# Editing a minibinder against a STAS-like domain protein

The target is a STAS-like domain-containing protein from Comamonadaceae.

Target sequence: MMSLTQLSLHQLALGPSGQGSALGSRARAVGLRRQVEAALEEGSKVVLDFDGVQATQSFVDELIGVVVLERGPDVLRQVSFKRCSTDMKAIVSFVVSDRAKQHLASLA

Starting binder: SEEFNIIDDMLDLRRSGKFPAYVMDYVEKVKKEKDPERKRQRIRHLVGMILFGELVAEMERERRGQ

Structure prediction before any mutation:
Amino acid sequence: MMSLTQLSLHQLALGPSGQGSALGSRARAVGLRRQVEAALEEGSKVVLDFDGVQATQSFVDELIGVVVLERGPDVLRQVSFKRCSTDMKAIVSFVVSDRAKQHLASLA
Amino acid sequence: SEEFNIIDDMLDLRRSGKFPAYVMDYVEKVKKEKDPERKRQRIRHLVGMILFGELVAEMERERRGQ
């Protein structure tokens, strides 16, 4: 039976521009990434909730891109994204695609 | 729905031959983008989304072939 872990990114959109500061956002991305990693190791399904969030590509890369790079794209079977704008969906899709390609290239 | 799993979306694309709505919405953003640099970046994003579908297909074959 797969358990569910839902992480809200909402508080990260509270920077001066409504998008979060670069310095604070990276530290929070690392902290959230560790929670994602723990959930994945438990076999949990992870839902990343982007409600009210316009994250940068670099934030998304720190949050989930690094996970895909280190563990491979199969982890994405356990990860869903919720309440993303069209721009956020494009960023997420690009980041995970790019890092998955890098992961697979590193195995050759 | 408001929740998406990128692996499932790419598998659905392969089965149906139809892009998810958010991909088509993004194509429209590319068409309407007037700044050449931002348009180029949006095109990179769009190409990445499409190429990931090919990667997902390879992953599925390898997973089933083990």
């Amino acid at each position: 039976m797969m358990s569910l872990t839902q992480l809200s990114l909402h508080q990260l959109a509270l920077g001066p521009s409504g998008q979060g500061s670069a310095l604070g956002s990276r530290a929070r991305a690392v902290g959230l990434r560790r929670q994602v990693e723990a959930a994945l190791e438990e076999g949990s399904k992870v839902v990343l909730d982007f409600d009210g969030v316009q994250a940068t590509q670099s934030f998304v890369d720190e949050l989930i891109g690094v996970v895909v790079l280190e563990r491979g794209p199969d982890v994405l079977r356990q990860v869903s994204f919720k309440r993303c704008s069209t721009d956020m969906k494009a960023i997420v899709s690009f980041v995970v695609s790019d890092r998955a390609k890098q992961h697979l290239a590193s195995l050759a | 729905s408001e929740e998406f799993n990128i692996i499932d979306d790419m598998l659905d694309l392969r089965r149906s031959g139809k892009f998810p709505a958010y991909v088509m919405d993004y194509v429209e953003k590319v068409k309407k983008e007037k700044d050449p640099e931002r348009k180029r970046q949006r095109i990179r994003h769009l190409v990445g989304m499409i190429l990931f579908g090919e990667l997902v297909a390879e992953m599925e074959r390898e997973r089933r072939g083990q």

All structures and binding effects here come from computation, not measurement.

## Round 1: R44I and M49T

The R44I/M49T variant is predicted to bind about as well as the starting design, which remains the current lead. In the binder's third helix, I44 rests against target F94, which arginine only grazes. The shorter T49 keeps methionine's contact with target S93 but loses A90, so gain and loss may cancel.

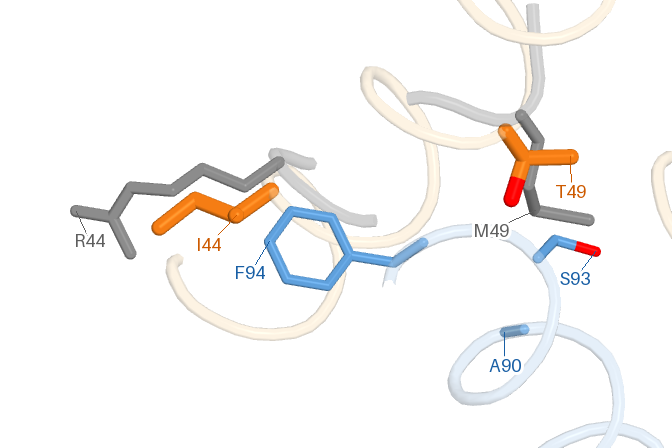
R44I and M49T beside target A90, S93 and F94, with old side chains gray, new ones orange and target residues blue. Only one of the repeated predictions is pictured each time, with dashes for its possible hydrogen bonds; the description keeps to bonds found in a majority of the models.

## Round 2: L51E

With L51E, the binder likely ranks above the current lead, and the edit is kept. Leucine at this third-helix position has no lasting contact, whereas glutamate forms a salt bridge with target K101, a plausible source of the gain. Binder Q41 also picks up a hydrogen bond to target Q57.

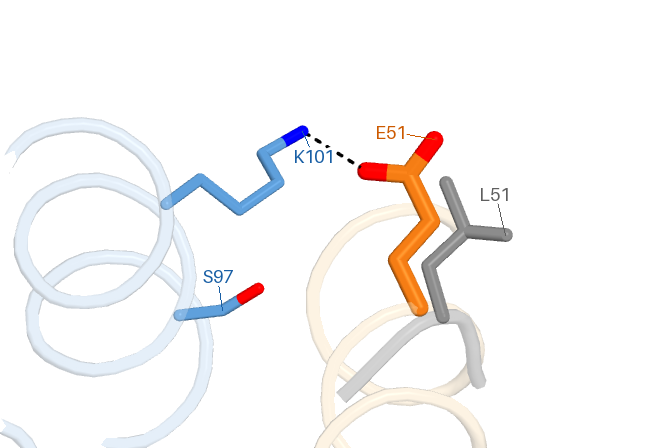
L51E with target S97 and K101.

## Round 3: L55S

Built from the current lead, L55S is modelled as neither stronger nor weaker, and is set aside. Leucine in the third helix lies against target P73, A100 and L104, while the small serine hardly reaches the surface. Binder F52 gains contact with target P73 and A100, perhaps compensating.

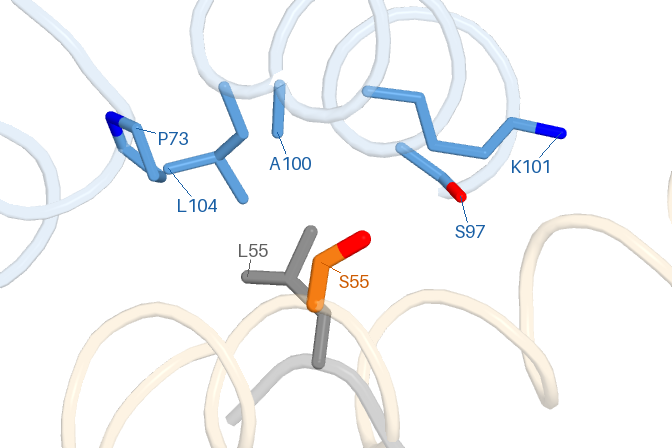
L55S with target P73, A100 and L104.

## Round 4: R63K

R63K comes out as a neutral change in predicted binding, so the lead stands. Either side chain puts a positive charge near target R77 at the end of the binder's third helix, so any repulsion presumably persists.

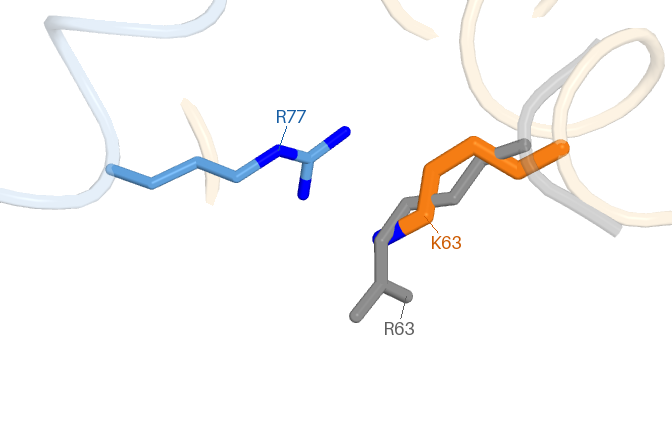
R63K with target R77.

## Round 5: P20A and E62K

P20A and E62K together leave the binder much stronger in the prediction, and both are carried forward. Neither position holds a steady target contact, before or after. Elsewhere, binder E3, I6 and F52 gain packing with target K82, V92 and S93, respectively. Binder E2 loses its backbone hydrogen bond to target R83, and binder Y22 and Y26 ease away from target K89 and T86.

Replacing proline could steady the second helix, and lysine changes the charge on the third. An indirect effect seems likely, but neither edit can be credited alone.

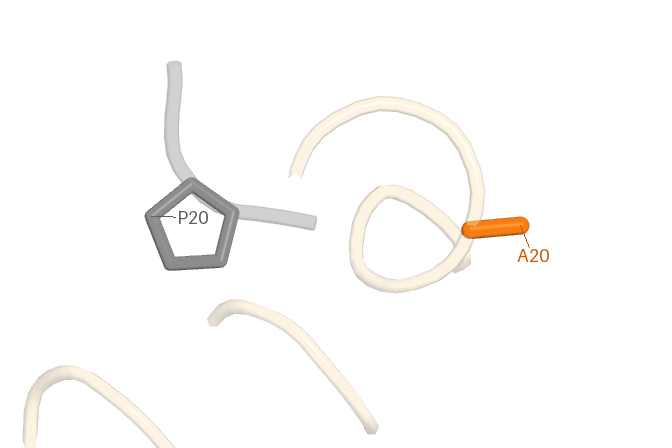
P20A, with the old binder laid onto the new pose and no target residue close enough to draw.

## Round 6: R44K and M59H

For R44K with M59H, computed binding shows a large loss relative to the current lead. In the third helix, K44 sits more firmly on target F94 than arginine does. H59 keeps methionine's packing with target P73 and D74 and adds a hydrogen bond to D74. Binder F52 loses target S93, but with other contacts gained, the size of the drop goes unexplained.

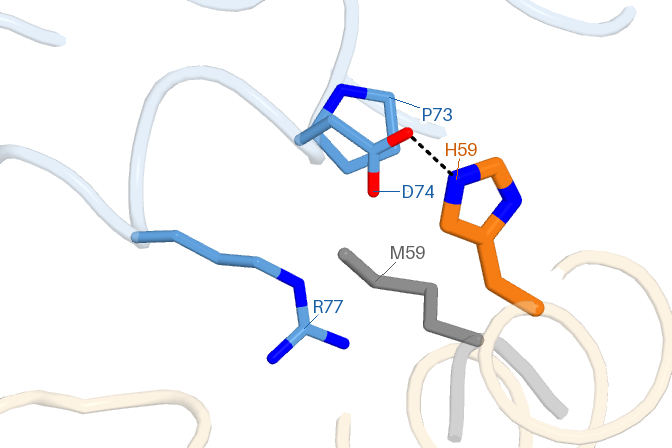
M59H with target P73, D74 and R77.

## Round 7: M59E

With M59E, the binder likely ranks far below the current lead. Methionine's packing against target P73 and D74 gives way to a negative charge beside D74, and repulsion probably contributes. Together with the histidine variant, this suggests that the site prefers a flexible, nonpolar side chain.

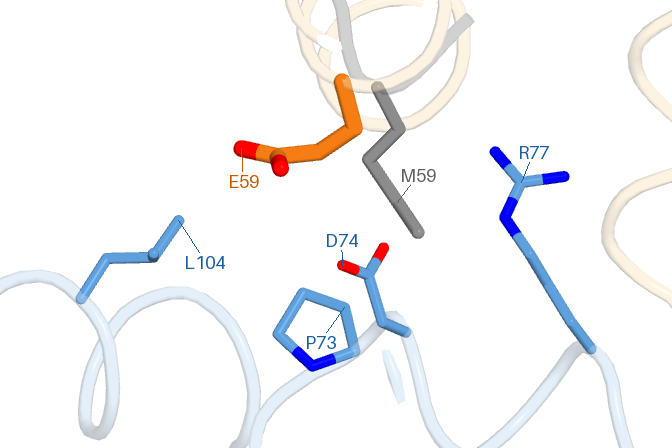
M59E with target P73, D74, R77 and L104.

## Round 8: F4D and D9K

The F4D/D9K variant is predicted to be a weaker binder than the current lead. F4, in the binder's opening loop, makes a backbone hydrogen bond with target F81 and nestles against F81, C84 and K89. Aspartate trades these for packing and a salt bridge with target K82, while binder E3 loses its bridge to target K45. In the first helix, K9 loses aspartate's faint contact with target K89. Losing the aromatic anchor is a plausible cause, though the edits are not separated.

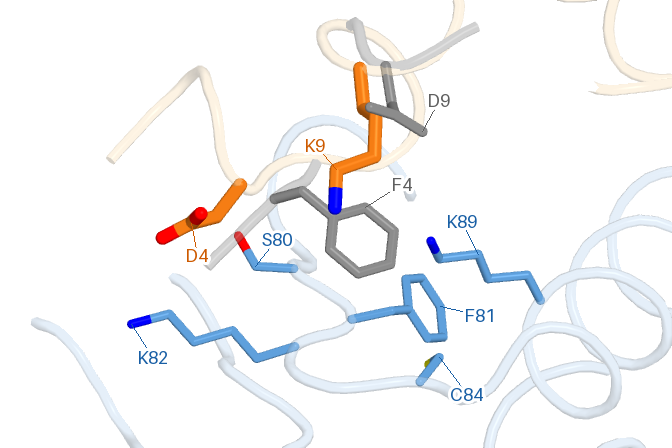
F4D and D9K with target F81, K82, C84 and K89.

## Round 9: I6T and Y22F

I6T with Y22F is a large setback in predicted binding. In the first helix, isoleucine contacts the hydrophobic target residues F81 and V92, while the smaller, polar threonine meets S80 instead. In the second helix, F22 leans on target K89, which tyrosine only brushes. Binder E3 again loses its bridge to target K45. Lost hydrophobic packing may be responsible, but either edit could contribute.

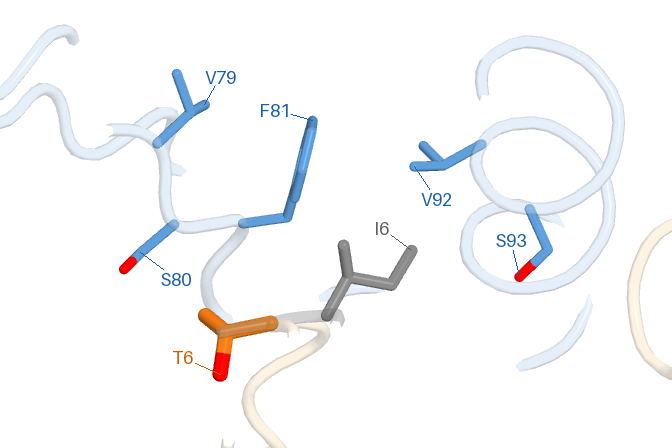
I6T with target S80, F81 and V92.

## Round 10: E2I

E2I leaves the binder about equally good in the model, and is not kept. Both side chains at this loop position only skim target F81 and K82, and glutamate's marginal contact with target R83 seems dispensable.

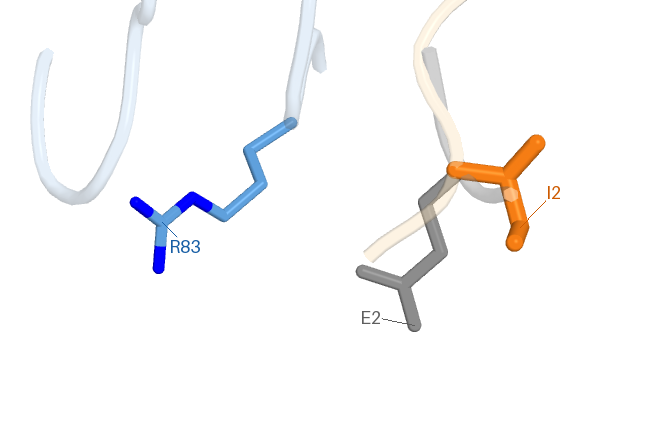
E2I with target R83.

## Round 11: Y26F

For Y26F, the predicted result is a loss of binding relative to the current lead. Removing the hydroxyl in the second helix preserves packing on target A90 and adds contact with T86. Nothing in these contacts accounts for the decline.

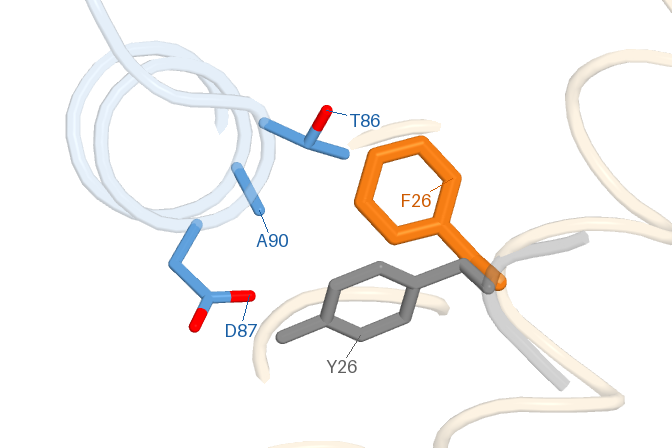
Y26F with target T86, D87 and A90.

## Round 12: D9S and L55I

With D9S and L55I, the binder likely ranks below the current lead. S9 gives up aspartate's slight contact with target K89. I55 presses on target S97 and A100, which leucine only grazes in this lead, and binder F52 shifts from target S93 to L76. A β-branched residue may suit the helix less well, but the cost could come from either edit.

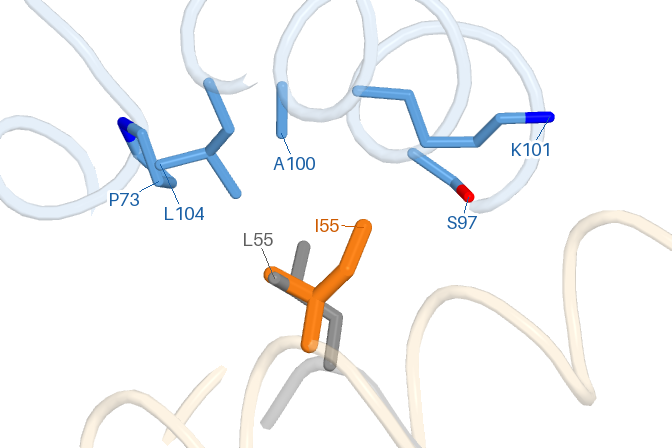
L55I with target S97, A100 and L104.

## Round 13: L55Q and E60P

The L55Q/E60P variant is modelled as a much weaker binder than the current lead. Q55 replaces leucine's light contacts with packing and hydrogen bonds at target S97. P60 makes a backbone hydrogen bond to target R77, which glutamate scarcely meets. Proline lacks the amide hydrogen a helix needs, so strain in the third helix could outweigh these additions, though this edit is not tested alone.

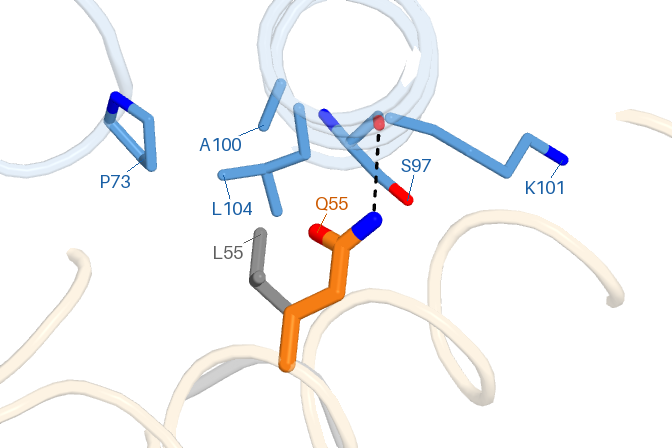
L55Q with target S97, A100 and K101.

## Round 14: I7V and R42M

I7V with R42M is a setback for predicted binding. In the first helix, the shorter V7 retains target L76 but no longer reaches R77. In the third, the uncharged M42 gives up arginine's salt bridge with target D87. Binder M59 also loses target D74. Any of these losses could matter.

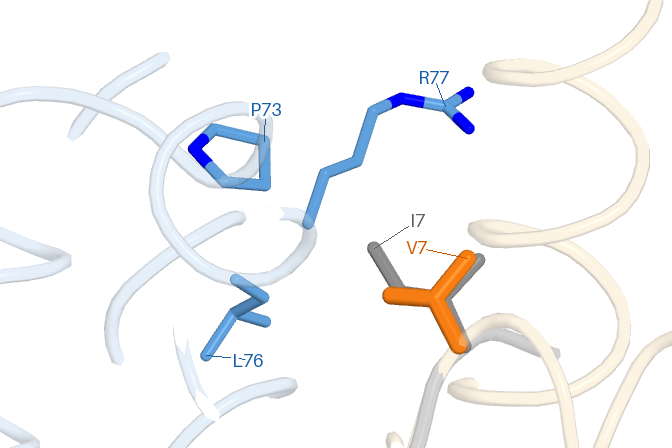
I7V with target P73, L76 and R77.

## Round 15: L55F

L55F leaves the binder weaker in the prediction. The ring packs against target P73, A100 and L104, which leucine now touches only lightly. Since serine is tolerated in an earlier lead, filling this site appears to offer little, and the bulk may be awkward.

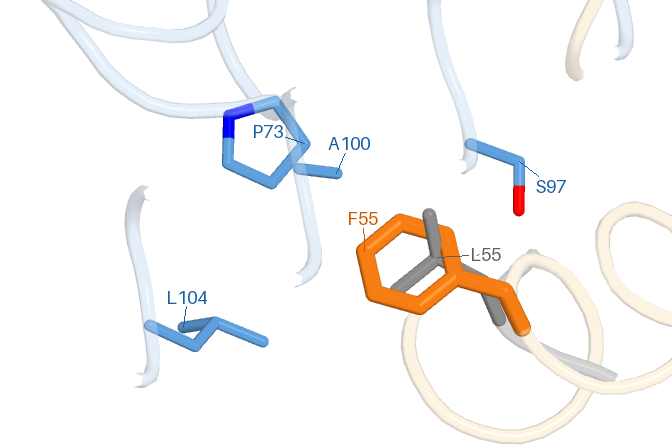
L55F with target P73, A100 and L104.

## Round 16: H45V

Computed binding for H45V shows a loss against the current lead. Histidine in the third helix hydrogen-bonds to target Q57 and lies against I91 and F94. Valine keeps F94 and adds A90, but loses Q57 and I91. It probably lacks the reach and polarity this site favors.

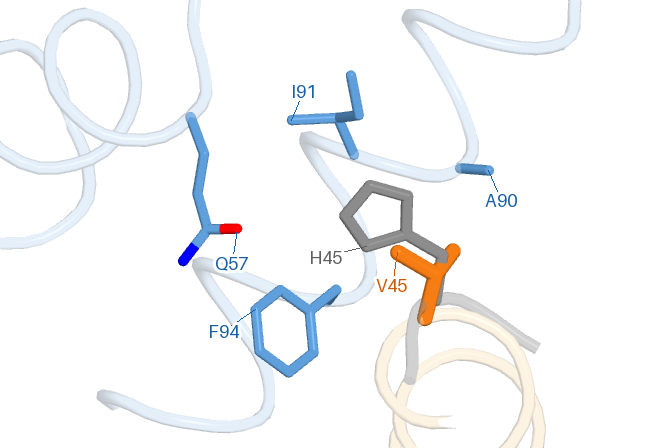
H45V with target Q57, A90, I91 and F94.

## Round 17: H45R and K62R

With H45R and K62R, the binder likely ranks below the current lead. R45 reproduces histidine's hydrogen bond to target Q57 and its packing with I91 and F94, while binder position 62 still has no stable contact. The contacts leave the drop unexplained, but suggest that preserving the Q57 bond is no guarantee.

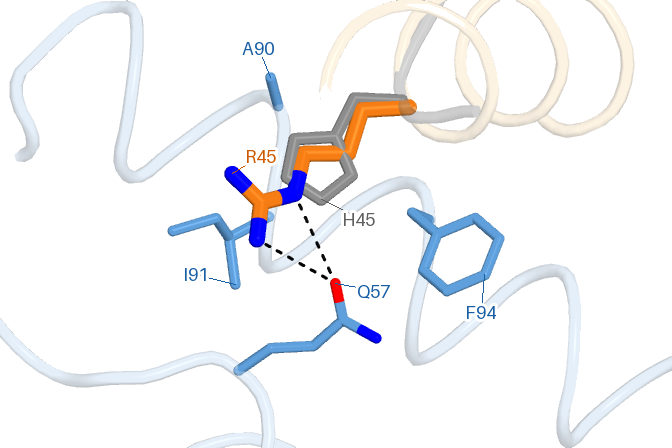
H45R with target Q57, I91 and F94.

## Round 18: D9M

Built from the current lead, D9M is predicted to be the stronger binder, and it takes over. Aspartate in the first helix only brushes target K89, whereas methionine packs against it, plausibly along the lysine's hydrocarbon stem. Binder M49 also gains target A90, and binder F52 moves from target S93 to L76.

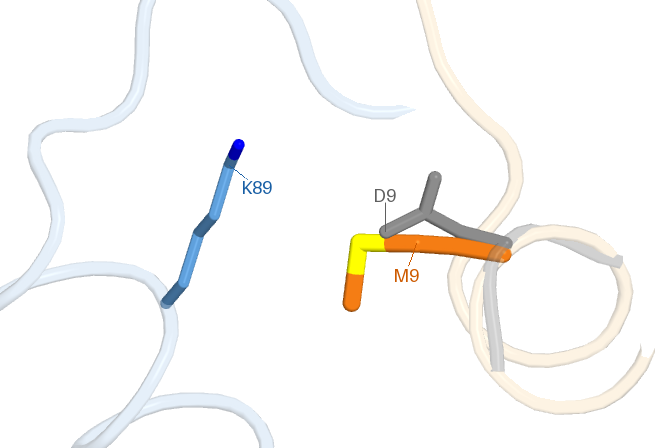
D9M with target K89.

## The resulting design

The best design carries D9M, P20A, L51E and E62K. It is predicted to bind far better than the start, with a confidently modelled interface.

Final binder: SEEFNIIDMMLDLRRSGKFAAYVMDYVEKVKKEKDPERKRQRIRHLVGMIEFGELVAEMERKRRGQ

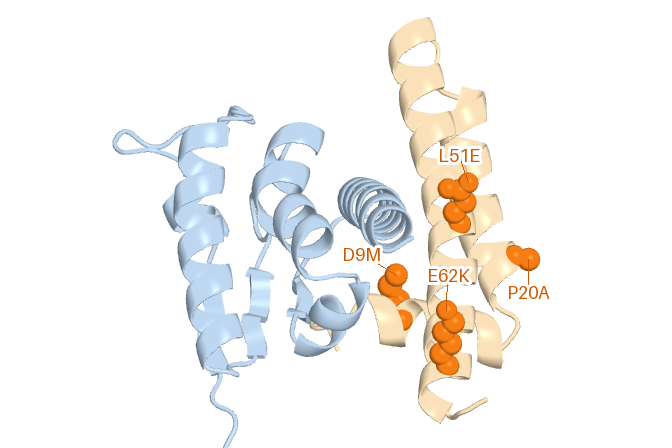
The final complex, with the target pale blue, the binder pale orange and side chains that differ from the start as orange spheres.

## What this target wants from a binder

The predictions favor a binder whose opening residues hug the target strand around F81. That means aromatic F4 with its backbone hydrogen bond, N5 bonding to the backbone of target L76 and V79, hydrophobic I6 and I7, and methionine at position 9 against target K89.

Along the binder's third helix, they favor H45 against target Q57, I91 and F94, F52 against target L76, V96 and S97, and nonpolar M59 beside target P73 and D74. In the second helix, Y26 beats phenylalanine. Complementary charges pair binder E3 with target K45, binder K29 and R42 with target D87, and binder E51 with target K101. Binder A20 and K62 are favored as a pair despite making no steady contact.

The predictions argue against an acid near target D74 and aromatic bulk at binder position 55. Less certainly, since these edits come paired with others, they disfavor small polar residues at binder positions 4 and 6 and proline at 60. Extra contacts alone do not reliably improve predicted binding.